Engineer: The target is a DUF86 domain-containing protein from Faecalibacillus intestinalis: MKKIINDDKVLYKMVEYIKDVKEYTFDCNKEEFLEDKKTQDATVKKIELLGEMVSRLSDGFKLEHNEIQWREIKGLRNVAVHQYDSVSMEDIWDMVQEDVPTLNSALCKILEQEYEYDMRECK

The binder starts as this nanobody: QVQLVESGGGVVQTGDSLMLSCTVSGHTSNIYAAGWFRQTPRKQREFVAAITVASGDTIYGNSVKGRFTVSRDNAKNMVYLRMNSLKPEDTAVYFCAVTQRMVFVLNLPERYKYWGQGTQVTVSS

Where is the site?

Analyst: It covers target loop residues Asn66 to Gln69 and helical stretches within Arg71 to Leu76 and Met95 to Ala106. Numbering is sequential along each chain, not an antibody scheme. Every structure and binding outcome here is computed, and none is measured.

Engineer: Each variant is built on the best design so far, the incumbent. In CDR3, Leu106 touches target Gln69 and hydrogen-bonds to Glu67, backbone to backbone. What about proline in place of Leu106?

Analyst: It underperforms the starting design badly in silico, and the nanobody cannot be placed reliably. Proline lacks an amide hydrogen and restricts the backbone, so it probably disrupts that pairing.

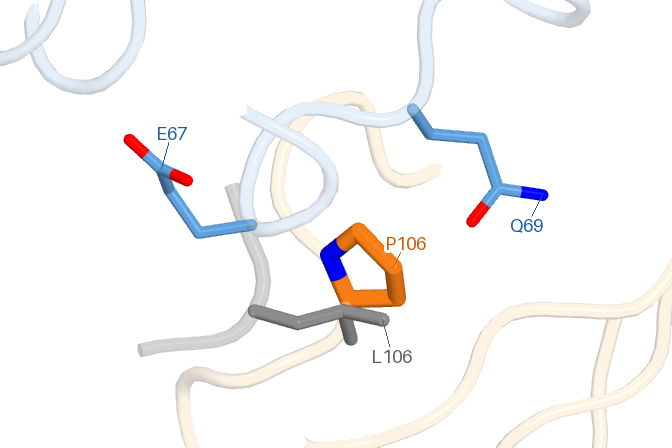
Proline (orange) in place of Leu106 (gray), with target Glu67 and Gln69 in blue. Each close-up shows one of several predicted models, with close polar atoms joined by dashes; the text follows the consensus of the predictions, so the two can differ.

Engineer: And valine in place of Leu108, the CDR3 residue resting against target Thr102?

Analyst: That outperforms the start in silico and becomes the incumbent. Valine only grazes Thr102, so contacts don't explain the gain.

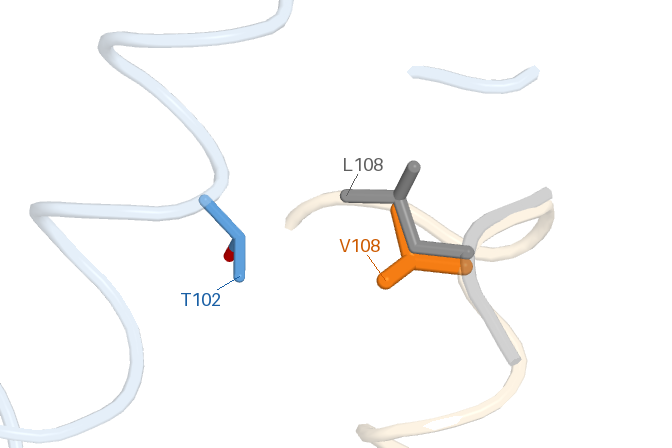
Valine in place of Leu108, with target Thr102.

Engineer: Next in CDR3 come glutamate in place of Arg101, phenylalanine in place of Met102 and isoleucine in place of Val105. The arginine forms salt bridges with target Glu98 and Asp99, the methionine touches Glu72, and the valine meets Leu103 and Ala106.

Analyst: Together they underperform heavily in silico. The glutamate sits near the like charge of target Glu98, the phenylalanine touches Glu72, and the isoleucine meets Ile68, Thr102 and Leu103. Target Glu72 loses its hydrogen bond with binder Tyr32 and its contact with binder Phe104, whose backbone gains a hydrogen bond to target Asp99. Charge repulsion plausibly contributes, but no mutation is isolated.

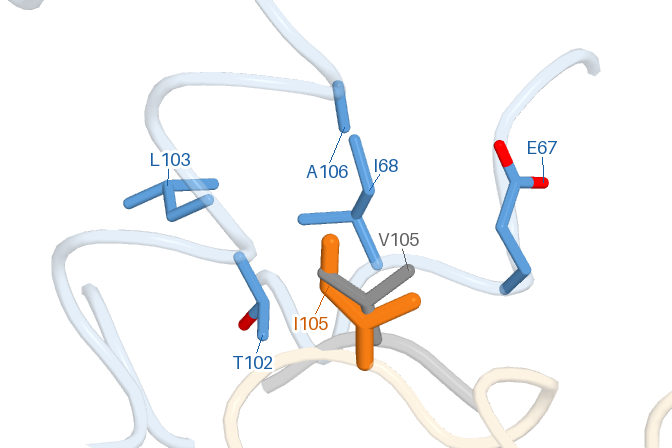
Isoleucine in place of Val105, with target Ile68, Thr102, Leu103 and Ala106.

Engineer: In CDR1, Tyr32 hydrogen-bonds to target Gln69 and Glu72 and leans on the latter. How does leucine in place of Tyr32 fare?

Analyst: In silico it underperforms the incumbent by a wide margin. Leucine makes no lasting target contact, probably because it is shorter and has no hydroxyl to offer those polar partners.

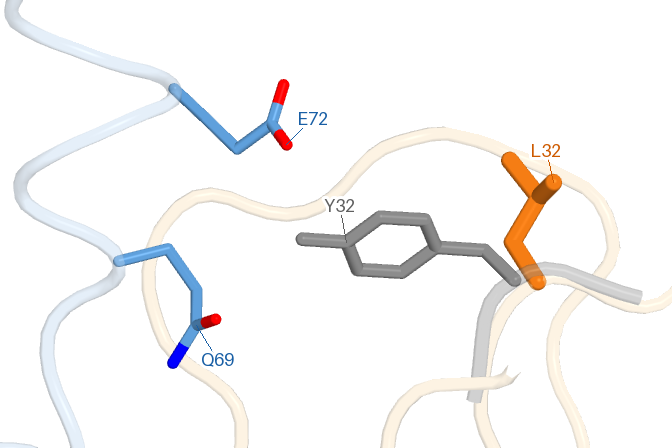
Leucine in place of Tyr32, with target Gln69 and Glu72.

Engineer: What about valine in place of Ile59, where CDR2 lies against target Asn66 and Glu67?

Analyst: This variant outperforms in silico, so the incumbent now carries Val59 and Val108. The contact partners are unchanged; a slightly smaller side chain may fit this loop more comfortably.

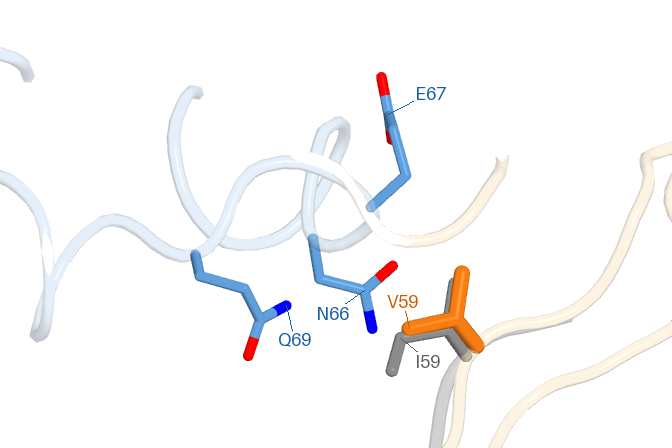
Valine in place of Ile59, with target Asn66, Glu67 and Gln69.

Engineer: Arg111 in CDR3 touches target Glu98 and Thr102 and forms a salt bridge with Asp99. What does glutamine in place of Arg111 do?

Analyst: It roughly ties in silico and isn't kept. Glutamine gives up Glu98 and Asp99 but still touches Thr102 and adds a hydrogen bond to it, which may offset the lost salt bridge.

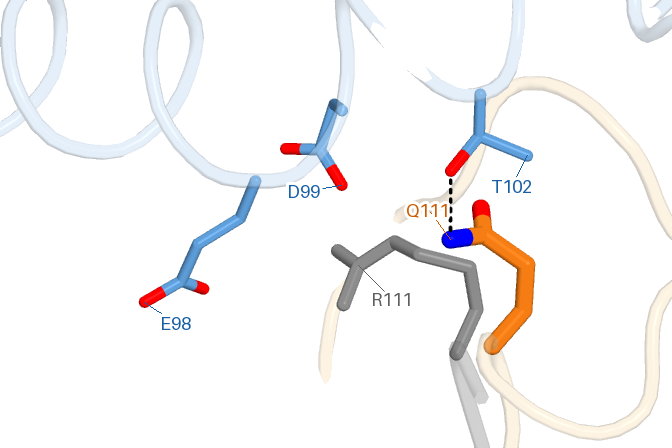
Glutamine in place of Arg111, with target Glu98, Asp99 and Thr102.

Engineer: And proline in place of the binder's Met102, which touches target Glu72?

Analyst: The prediction hardly moves, and the incumbent stays. Proline keeps that contact, suggesting that this position needs no long side chain and tolerates a constrained backbone.

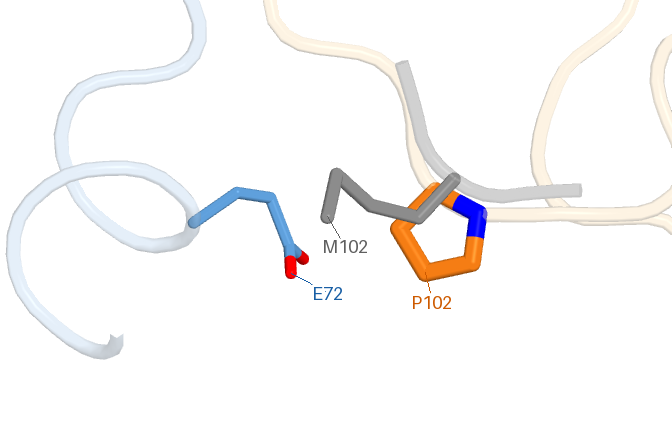
Proline in place of Met102, with target Glu72.

Engineer: In CDR2, the backbone of Thr58 hydrogen-bonds to target Asn66. What happens with glutamate in place of Thr58?

Analyst: It comes out about level in silico and is set aside. The bond persists, and because the backbone makes it, the side chain probably matters little.

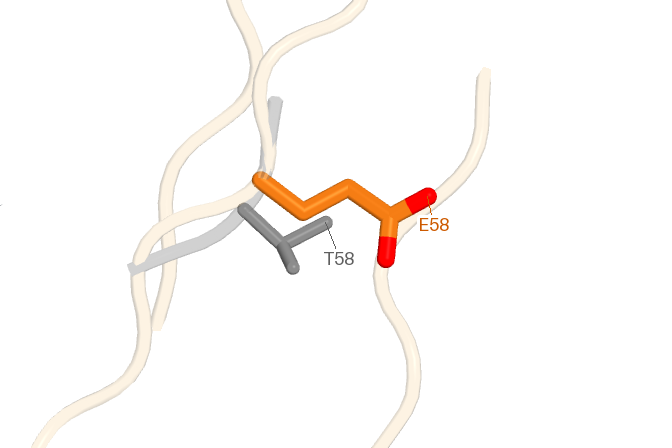
Glutamate in place of the binder's Thr58.

Engineer: Now take leucine in place of Tyr32, glycine in place of Val108 and histidine in place of Arg111. The tyrosine bonds to target Gln69 and Glu72, the valine brushes Thr102, and the arginine engages Glu98, Asp99 and Thr102.

Analyst: The combination underperforms severely in silico. Neither leucine nor glycine holds a target contact, while histidine touches and hydrogen-bonds to Thr102. Binder Arg101 gains packing against target Glu98, but binder Thr58 loses its bond to target Asn66. The leucine is a likely cause, since it is so costly alone.

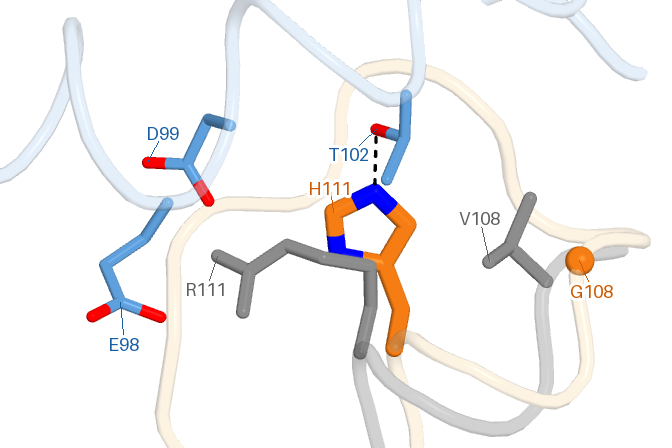
Histidine in place of Arg111 and glycine in place of Val108, with target Glu98, Asp99 and Thr102.

Engineer: What about leucine in place of Val59, against target Asn66 and Glu67?

Analyst: It underperforms in silico despite touching the same residues. With valine ahead of both leucine and isoleucine, compactness seems to suit this spot.

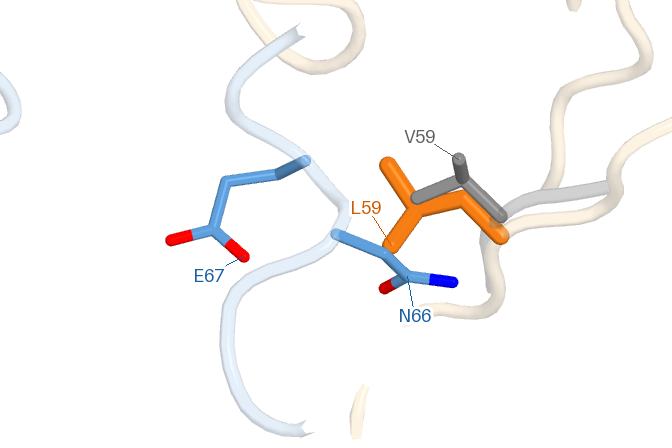
Leucine in place of Val59, with target Asn66 and Glu67.

Engineer: Consider arginine in place of Tyr32, alanine in place of Phe104 and leucine in place of Val108. The tyrosine holds target Gln69 and Glu72, and the valine skims Thr102. Phe104, in CDR3, pairs backbones with target Gln69 and nestles among Glu72, Ile73, Leu76, Met95, Asp99 and Leu103.

Analyst: This variant underperforms drastically in silico, with no dependable binding arrangement. Alanine would leave a largely hydrophobic pocket unfilled, but the tyrosine changes too, so the loss can't be assigned to one mutation.

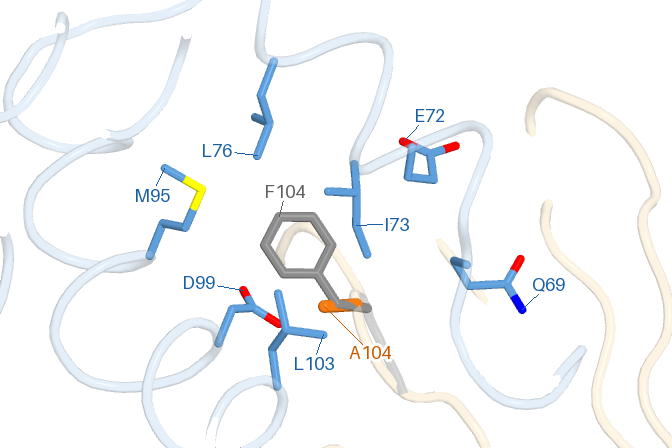
Alanine in place of Phe104, with target Gln69, Glu72, Ile73, Leu76, Met95, Asp99 and Leu103.

Engineer: How about glutamate in place of Thr58, isoleucine in place of Val59 and glutamine in place of Arg111? The CDR2 pair lies along target Asn66 and Glu67, while the arginine reaches Glu98, Asp99 and Thr102.

Analyst: In silico that about matches the incumbent, which stands. The CDR2 contacts persist, glutamine touches Thr102, and binder Arg101 loses its salt bridge to target Glu98. Contacts don't explain why restoring isoleucine has no evident cost here.

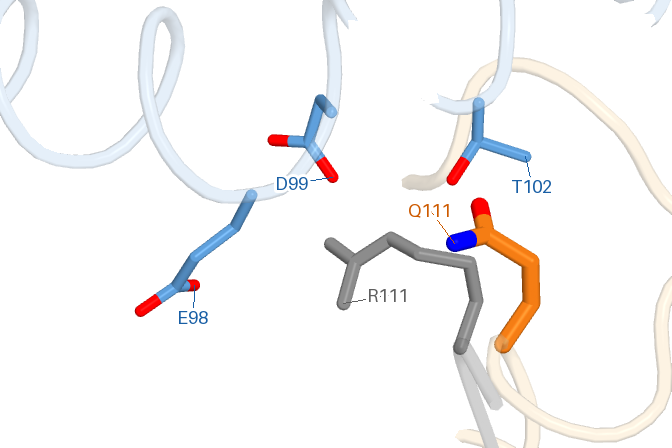
Glutamine in place of Arg111, with target Glu98, Asp99 and Thr102.

Engineer: And aspartate in place of Met102, against target Glu72?

Analyst: That mutation underperforms in silico. The contact remains, but it now brings negative charges together, and they probably repel.

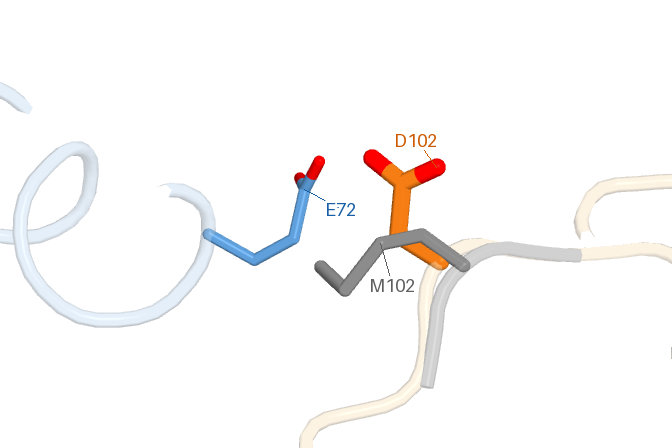
Aspartate in place of Met102, with target Glu72.

Engineer: Next are isoleucine in place of Val59, phenylalanine in place of Met102 and leucine in place of Val108. The first position touches target Asn66 and Glu67, the second Glu72, and the third, lightly, Thr102.

Analyst: By a large margin, the variant underperforms in silico. Those contacts survive, with leucine lying more fully against Thr102, but binder Tyr32 loses its hydrogen bond to target Glu72. That bond also disappears in the other variant with Phe102, hinting that the ring crowds it. However, the accompanying mutations undo earlier gains, so phenylalanine's share is uncertain.

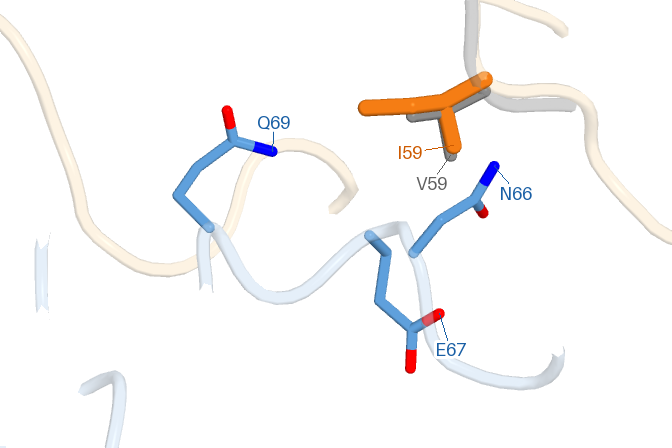
Isoleucine in place of Val59, with target Asn66, Glu67 and Gln69.

Engineer: What about glutamate in place of Thr58, proline in place of Met102 and glutamine in place of Arg111? The threonine's backbone bonds to target Asn66, the methionine touches Glu72, and the arginine meets Glu98, Asp99 and Thr102.

Analyst: Together they outperform the incumbent in silico, and all are carried forward. Glutamate keeps the backbone bond, proline touches Glu72, and glutamine rests against Thr102 without the salt bridge. Each is about neutral alone, so small benefits may be adding up, though the contacts show no clear cause.

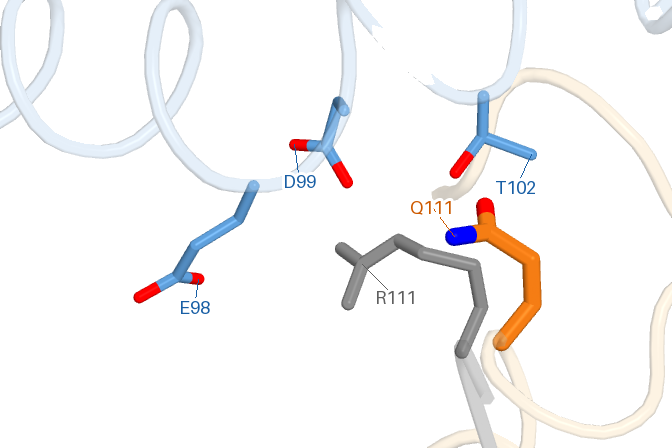
Glutamine in place of Arg111, with target Glu98, Asp99 and Thr102.

Engineer: Then take phenylalanine in place of Tyr32, leucine in place of Val59 and phenylalanine in place of Leu106. The tyrosine bonds to target Gln69 and Glu72, the valine touches Asn66 and Glu67, and Leu106 pairs backbones with target Glu67 while touching Gln69.

Analyst: This set underperforms sharply in silico. Phe32, lacking the hydroxyl, only skims its partners, while Leu59 and Phe106 keep theirs. Binder Gln111 gains a hydrogen bond to target Thr102, and binder Glu58 loses its bond to target Asn66. The missing hydroxyl may contribute, as may Leu59, which is unfavorable alone.

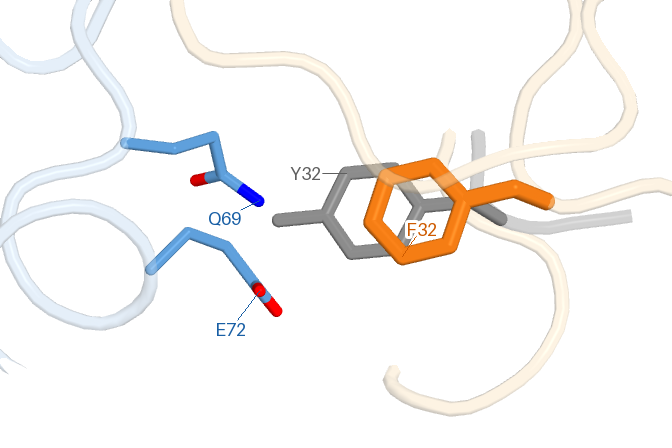
Phenylalanine in place of Tyr32, with target Gln69 and Glu72.

Engineer: Which design is best overall?

Analyst: The incumbent with Glu58, Val59, Pro102, Val108 and Gln111, which far outperforms the start in silico and has a confidently predicted interface: QVQLVESGGGVVQTGDSLMLSCTVSGHTSNIYAAGWFRQTPRKQREFVAAITVASGDEVYGNSVKGRFTVSRDNAKNMVYLRMNSLKPEDTAVYFCAVTQRPVFVLNVPEQYKYWGQGTQVTVSS

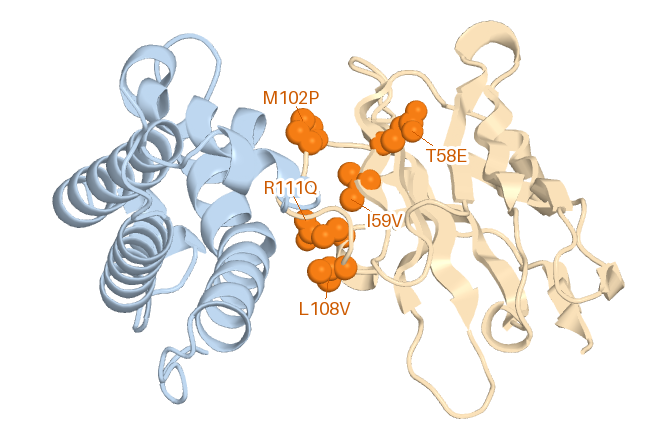
The final complex, with the target pale blue, the binder pale orange and side chains that differ from the start as orange spheres.

Engineer: So what does this target want from a binder?

Analyst: The predictions favor a CDR3 whose Phe104 and Leu106 pair backbones with target Gln69 and Glu67. The Phe104 ring fills the pocket lined by target Ile73, Leu76, Met95 and Leu103, binder Val105 adds hydrophobic contact nearby, and binder Arg101 offers positive charge to target Glu98 and Asp99. Those side chains change only in combinations, so their individual importance is inferred. The case for binder Tyr32, hydrogen-bonding to target Gln69 and Glu72, is more direct.

Elsewhere on the binder, the predictions prefer compact valines at 59 and 108, and favor Glu58, Pro102 and Gln111 as a set. They argue against replacing Tyr32, and against proline at 106, leucine at 59 and aspartate at 102. Less certainly, they discourage an acid at 101, a bulky ring at 102 and a small side chain at 104.